A glycine in the middle of a helix, leaving a gap among longer side chains, is the most distinctive residue at this site on a bacterial YCII-related domain-containing protein. The binder is an antibody Fv.

Target: MPDFMFVYHGGKPPESQEAIDKAMAAWGKWMQDHGPALTDAGNPVGMSKTVTSSGTTDNGGANPVSGYSIVSAADIAEACRIASSNPMVAGGGSVEVAEIVPISM

Starting design: VH: QVQLQQSGAELVKPGASVKLSCKASGYTFTDFEMYWVKQRPGQGLEWIGEIEPDNGYTNFNEKFKSKATLTVDKSSSTAYMQLSSLTSEDSAVYYCTRDFFLQYWGQGTLVTVSA VL: DIQMTQSPASLSVSVGETVTITCRASENVGILLAWYQQKQGKSPQLLVYAASILKDGVPSRFSGSGSGTQYSLKINSLQSEDFGSYYCQHNLGPQLTFGGGTKLEIK

The predicted pose of the binder on its target:
Amino acid sequence: MPDFMFVYHGGKPPESQEAIDKAMAAWGKWMQDHGPALTDAGNPVGMSKTVTSSGTTDNGGANPVSGYSIVSAADIAEACRIASSNPMVAGGGSVEVAEIVPISM
Amino acid sequence: QVQLQQSGAELVKPGASVKLSCKASGYTFTDFEMYWVKQRPGQGLEWIGEIEPDNGYTNFNEKFKSKATLTVDKSSSTAYMQLSSLTSEDSAVYYCTRDFFLQYWGQGTLVTVSA
Amino acid sequence: DIQMTQSPASLSVSVGETVTITCRASENVGILLAWYQQKQGKSPQLLVYAASILKDGVPSRFSGSGSGTQYSLKINSLQSEDFGSYYCQHNLGPQLTFGGGTKLEIK
Repeated sequence: MPDFMFVYHGGKPPESQEAIDKAMAAWGKWMQDHGPALTDAGNPVGMSKTVTSSGTTDNGGANPVSGYSIVSAADIAEACRIASSNPMVAGGGSVEVAEIVPISM
Repeated sequence: QVQLQQSGAELVKPGASVKLSCKASGYTFTDFEMYWVKQRPGQGLEWIGEIEPDNGYTNFNEKFKSKATLTVDKSSSTAYMQLSSLTSEDSAVYYCTRDFFLQYWGQGTLVTVSA
Repeated sequence: DIQMTQSPASLSVSVGETVTITCRASENVGILLAWYQQKQGKSPQLLVYAASILKDGVPSRFSGSGSGTQYSLKINSLQSEDFGSYYCQHNLGPQLTFGGGTKLEIK
């Protein structure tokens, strides 16, 4: 069964302990609902940098990553259905869904 | 600051009922589930059930479905657990604890069922 | 029902030692596993959630690891305030289950 990278973008950082708690509870429920499909539930990430031949810039360019997960699904349509209920979507962010293509050697 | 203040110790007779309270403060009461946990003296932790304060929905450990009733009073931000048909097996400390990851715990209420 | 088997049941160690407590689930619980500390006469406190994420304010000498059915809590360089009981817990649902506990005694 293929794996998909869920790359999280945007979303407003929680600004209080109560907002953090609420976000964590929502993530817990999502992980409970989709637990068998989660190959790697992932982590939030800190501020990013983009490295090119011309140097290094802050914040991952125009669309910085805020976290990731790895999800197993039959196809990209199913992966997107799983992503549609993710707390990032309700929170005003987004989930970039991309199939992980195994390298055949 | 999140606080869960539980009612005082109870000494009760077998066959009676008792209603324990857990008053919440420092957060929006209806935004977080409340969980109840039993601990017999010198024993481990045992989940009783949970309640969603905004709609009253409950989910129970099967062992406790006929023993415990969970309710809330939104106006006072208080969760309640009633234990019925008490036996010596119900003698324990009972905790309330908040949200999916059980991050915040009350101080516990000791219930002693005296034969 | 998912059973949680926690070992050892008790352990006597000296300050400064490294301790590992294990928890085995009868079924795959993924990352929906947490660890709690309970000091004598106190309420439990969350240490680790999502198998490996340390709750804010918990000392970095604590760490959680594992996946599937096998999980561990590790305490590096044990301190005198670390004695007490430790519990693993899953919330895969619809049931929530604690492990039997590990009593950590400091020599």

All structures and outcomes here are computed, not measured, and each effect comes from comparing predicted interfaces. Numbering is sequential along each chain. Binder residues are marked heavy or light, and unmarked residues belong to the target. Each variant is made from and compared with the reference, the best design so far.

The first variant is light L32Y + light L92F. Light L32, in CDR-L1, rests against M31 and Q32, while light L92, in CDR-L3, only grazes Q32. The modelled interface deteriorates sharply. The tyrosine meets M31 and A41, the phenylalanine reaches G35 and L38, and the binder shifts, taking light I31 off M31 and A41. The two rings may be too bulky together for the original fit.

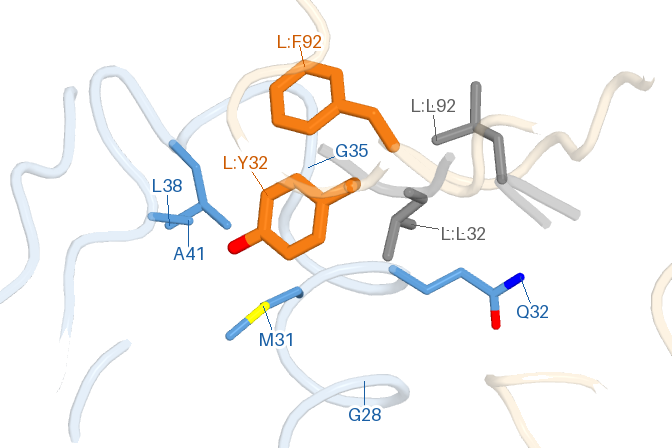
Light L32Y + light L92F near M31, Q32, G35 and A41, with old side chains gray, new ones orange and target residues blue. Here and below, any dashes link polar atoms that lie close in one sampled model; the text counts only contacts that most of the models share.

Next is heavy T28A + heavy D99M + light Y49M. Heavy T28 hydrogen-bonds to E18, heavy D99 sits near the like-charged D21, and the framework residue light Y49 lies against M24. The calculation strongly disfavors this set. The alanine hardly reaches E18, and neither methionine finds a lasting partner. The lost hydrogen bonds and packing probably outweigh any relief from charge repulsion.

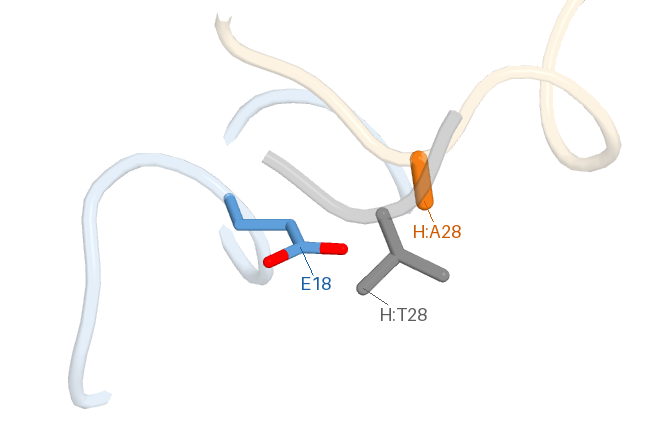
Heavy T28A beside target E18.

In heavy E33D + light L92Y, the CDR-H1 glutamate that pairs with K29 is shortened, and the leucine grazing Q32 becomes aromatic. The modelled interaction gets stronger, and both mutations enter the reference. The aspartate keeps the salt bridge and the tyrosine settles against G35. Heavy Q103 also gains contact with M24, and light G93 a backbone hydrogen bond to Q32. Glycine leaves the helix surface open, which plausibly suits a flat ring, though neither mutation is tested alone.

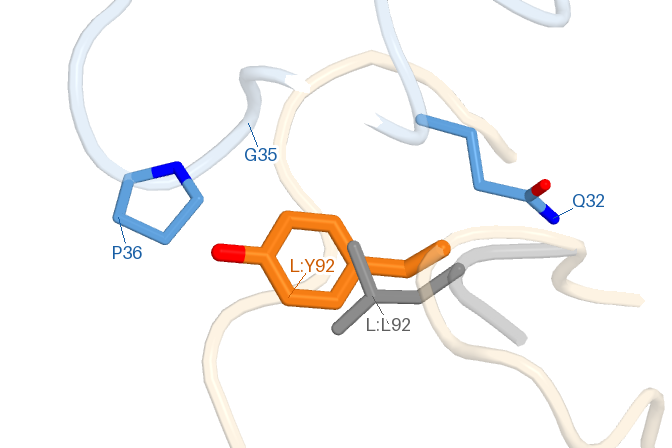
Light L92Y with target Q32, G35 and P36.

Heavy F32N + light L32Y replaces the CDR-H1 ring that spans E18, D21 and K22, along with the leucine on M31 and Q32. This is predicted to be very damaging. No reliable pose emerges, so there are no new contacts to read. Asparagine probably cannot cover the same surface, and light L32Y has now appeared in two poor variants.

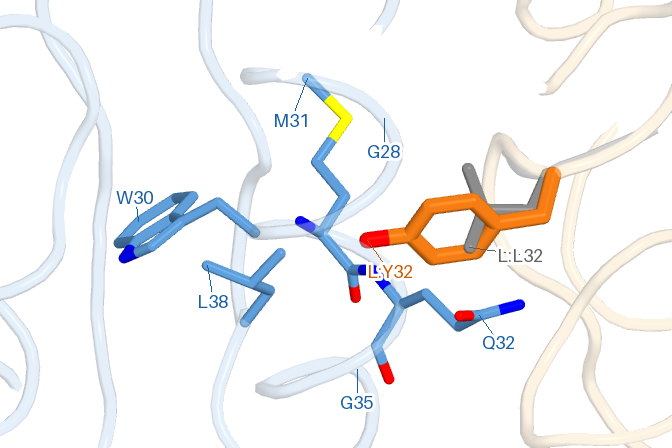
Light L32Y placed on the reference pose, near target G28, M31, Q32 and G35.

Heavy D31N + heavy D99S + heavy F100I removes two charges and a ring. Heavy D31 pairs with K22 but lies close to E18, heavy D99 neighbors D21, and heavy F100 in CDR-H3 covers A25, G28, K29 and Q32. The modelled interaction gets much weaker. The asparagine hydrogen-bonds to E18 and touches K22, the serine has no stable contact, and the isoleucine covers only G28 and K29. Heavy Q103 and heavy Y104 also lose contacts with D21, suggesting that CDR-H3 sits less snugly in this combination.

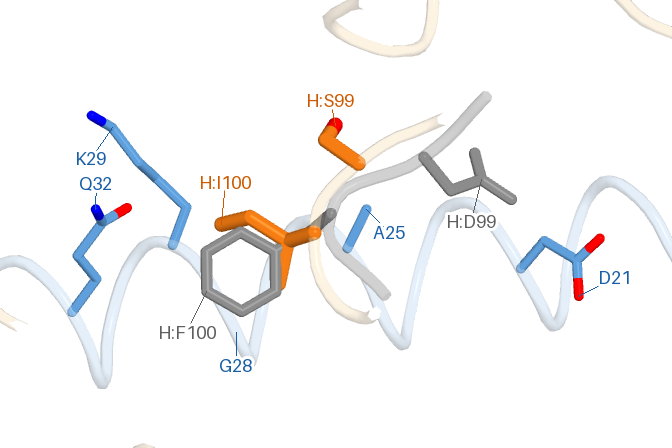
Heavy F100I + heavy D99S with target D21, A25, G28, K29 and Q32.

Heavy Y35H + light L32T changes a tyrosine with no regular target contact and the leucine on M31 and Q32. The pair is predicted to be harmful. The histidine makes no lasting contact either, the threonine keeps only M31, and the salt bridge from heavy D33 to K29 disappears. Leucine may simply fit best here, while heavy Y35 may support its neighbors.

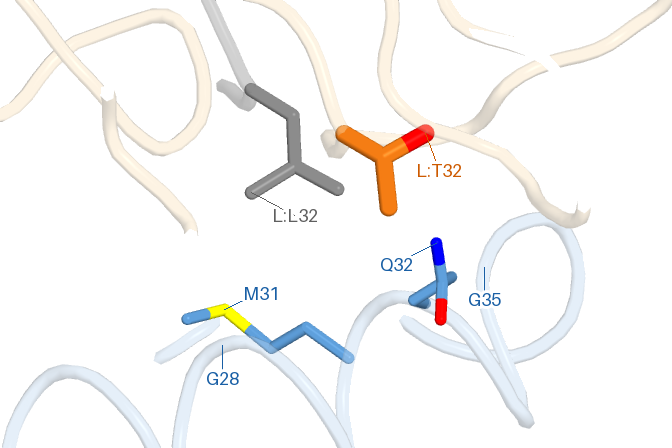
Light L32T near target G28, M31, Q32 and G35.

With heavy Y35Q + heavy F100H, that same tyrosine changes alongside the ring covering A25, G28, K29 and Q32. The result is strongly disfavored by the calculation. The binder cannot be placed with confidence, so contacts offer no explanation, although histidine may be too polar for this patch.

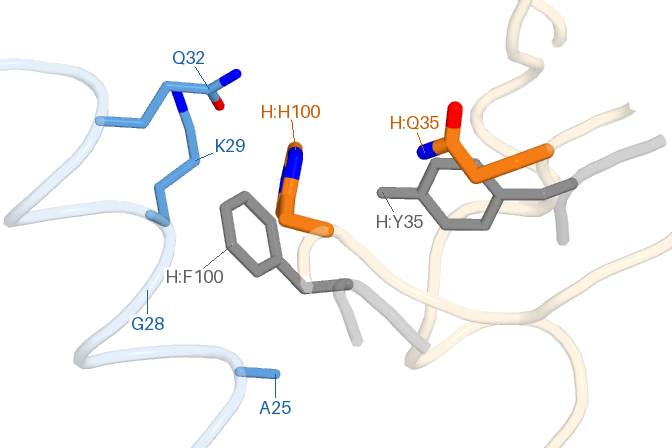
Heavy F100H + heavy Y35Q with target A25, G28, K29 and Q32.

Heavy D31E + heavy Y35W + heavy R98L lengthens the partner of K22, enlarges the tyrosine and replaces the arginine paired with D21. The modelled interface deteriorates badly, leaving no trustworthy pose. Leucine cannot form the salt bridge, which is one plausible cause among the three changes.

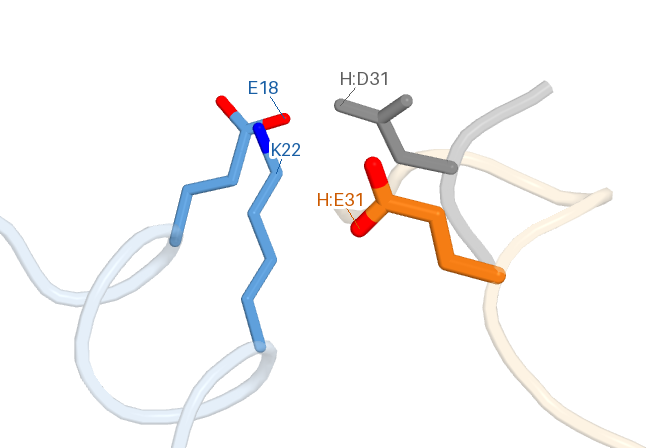
Heavy D31E with target E18 and K22.

Three rings are exchanged in heavy F100W + light Y49W + light Y92H. The originals lie on the patch from A25 to Q32, on M24 and on G35, respectively. These swaps are predicted to be very harmful. Heavy W100 touches only A25 and G28, light W49 stays on M24, and light H92 merely brushes P36. The binder moves and heavy D33 loses K29, perhaps because the tryptophans need more room.

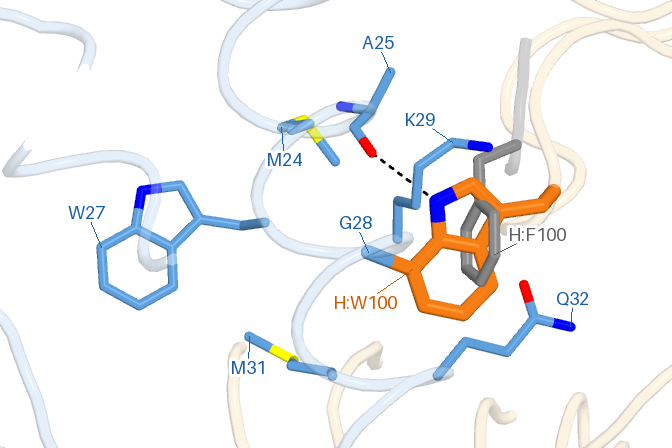
Heavy F100W among target M24, A25, G28, K29 and Q32.

Heavy R98K + heavy F100T keeps a positive charge at the position paired with D21 and shrinks the side chain over G28 and K29. The calculation comes out strongly against it and gives no dependable pose. Lysine may not reproduce arginine's forked hydrogen bonding, and threonine offers little nonpolar surface, but the two effects cannot be separated.

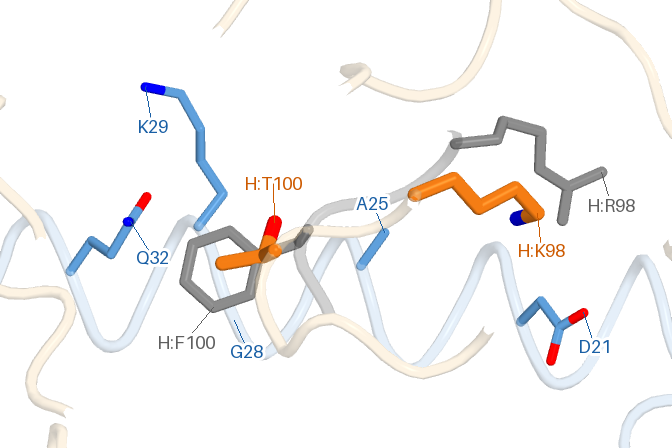
Heavy F100T + heavy R98K with target D21, A25, G28, K29 and Q32.

Heavy Y104K + light Y49F alters two tyrosines, the first hydrogen-bonded to and resting on D21, the second against M24. Here the modelled interaction gets weaker. The phenylalanine retains M24, but the lysine finds no partner, and heavy Q103 loses both D21 and M24. A flexible positive charge seems a poor substitute for a well-placed tyrosine, even near an acid.

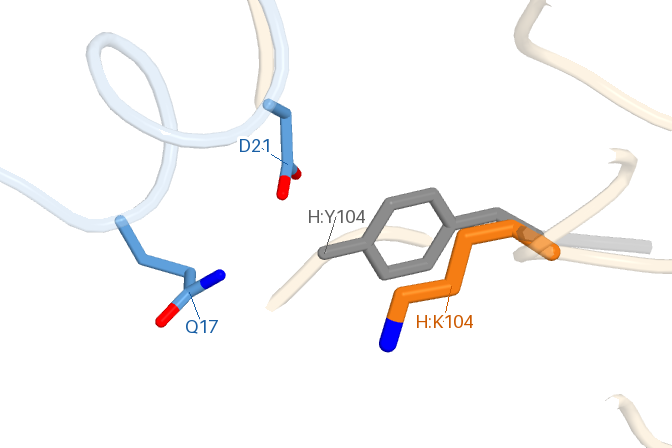
Heavy Y104K near target Q17 and D21.

Heavy D31N + heavy F100I + heavy F101W changes the aspartate between E18 and K22, the ring on A25, G28, K29 and Q32, and the adjacent ring on M24 and G28. The modelled interface improves, and this becomes the reference. The asparagine hydrogen-bonds to E18 while touching K22, and the isoleucine now covers the whole patch. The tryptophan keeps the old packing and adds a hydrogen bond to the M24 backbone, which phenylalanine cannot donate. Since the first two mutations fare poorly alongside heavy D99S, the difference likely lies in gaining the tryptophan, keeping heavy D99, or both.

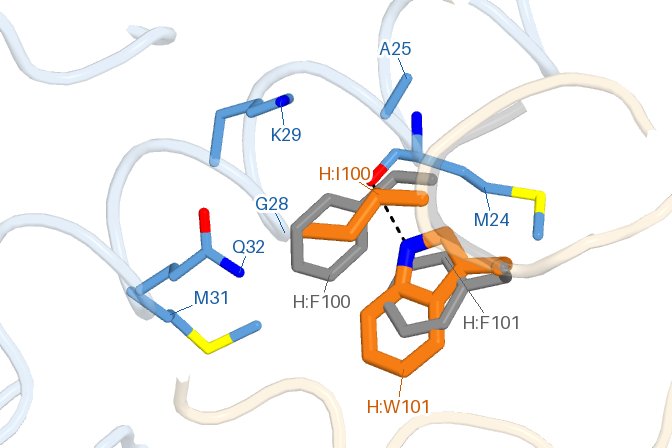
Heavy F100I + heavy F101W with target M24, A25, G28, K29 and Q32.

Heavy M34I + heavy Y57K involves CDR-H1 and CDR-H2 residues with no persistent target contact. The pair is predicted to be harmless but brings no clear gain, so the reference stays. Neither new side chain engages the target, which probably explains the indifference.

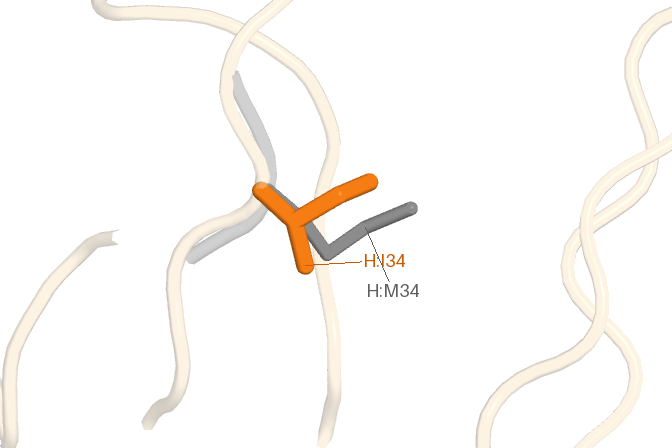
Heavy M34I, with no target residue close enough to draw.

In light L33V + light G93S, the leucine has no stable target contact and the CDR-L3 glycine just skims Q32. This variant is disfavored by the calculation. The serine actually packs against Q32 and the valine stays off the target, so the contacts do not explain the loss. A change in loop shape is possible.

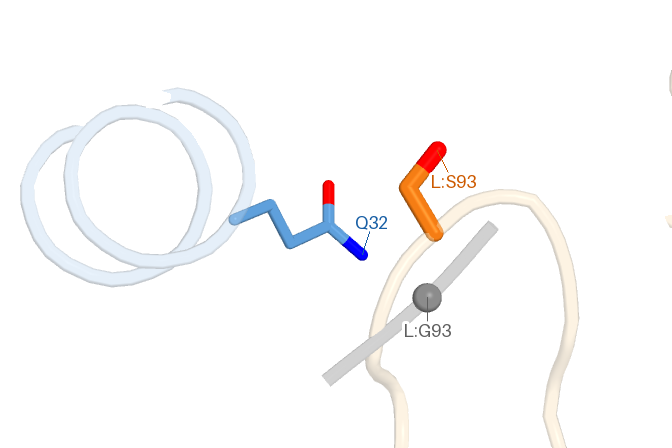
Light G93S beside target Q32.

Heavy Y35K + heavy D99E + light I31V replaces a tyrosine that now hydrogen-bonds to K29, an aspartate grazing A25, and an isoleucine on M31 and A41. The modelled interaction becomes far weaker. The lysine has no steady partner, the glutamate meets A25 while heavy I100 loses it, and the valine keeps only A41. Losing the K29 hydrogen bond and thinning the M31 packing may both contribute.

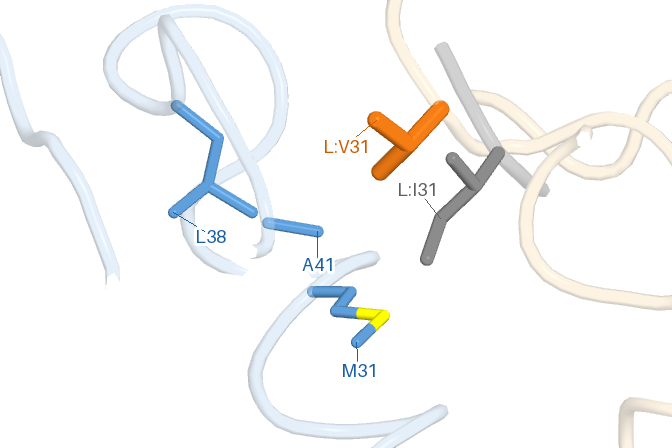
Light I31V with target M31, L38 and A41.

The best design overall carries heavy D31N + heavy E33D + heavy F100I + heavy F101W + light L92Y. Its interface is confidently predicted and, by calculation, far better than the starting one.

Final design: VH: QVQLQQSGAELVKPGASVKLSCKASGYTFTNFDMYWVKQRPGQGLEWIGEIEPDNGYTNFNEKFKSKATLTVDKSSSTAYMQLSSLTSEDSAVYYCTRDIWLQYWGQGTLVTVSA VL: DIQMTQSPASLSVSVGETVTITCRASENVGILLAWYQQKQGKSPQLLVYAASILKDGVPSRFSGSGSGTQYSLKINSLQSEDFGSYYCQHNYGPQLTFGGGTKLEIK

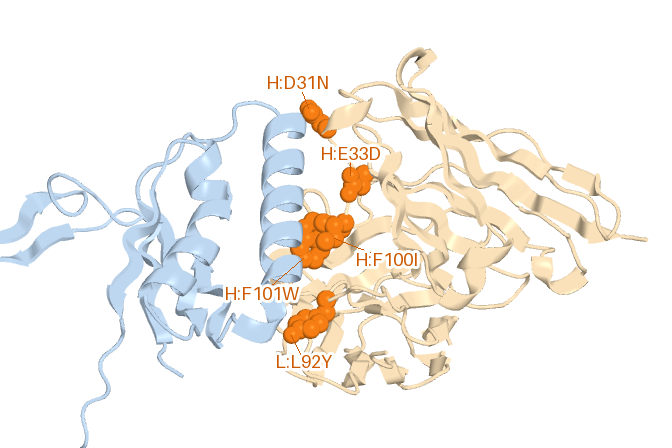
The final complex, with the target pale blue, the binder pale orange and side chains that differ from the start as orange spheres.

For this target, the predictions favor nonpolar cover along the helix, ringed by specific polar partners. At the center, heavy I100 and heavy W101 cover G28 and its neighbors, with the tryptophan also bonding to the M24 backbone. Light Y49 lies on M24, the aliphatic light I31 and light L32 on M31, and light Y92 on G35. Around them, E18 takes hydrogen bonds from the neutral heavy T28 and heavy N31, beside the ring of heavy F32. D21 pairs with heavy R98 and heavy Y104, while K29 meets the acids heavy D33 and heavy E50 and hydrogen-bonds to heavy Y35.

The predictions disfavor variants that strip away these polar partners, resize light L32, replace heavy Y35 or heavy D99, or put a polar residue or tryptophan at heavy position 100. Because every variant combines mutations, these preferences are inferences, and a substitution that fares poorly in one combination can be favored in another.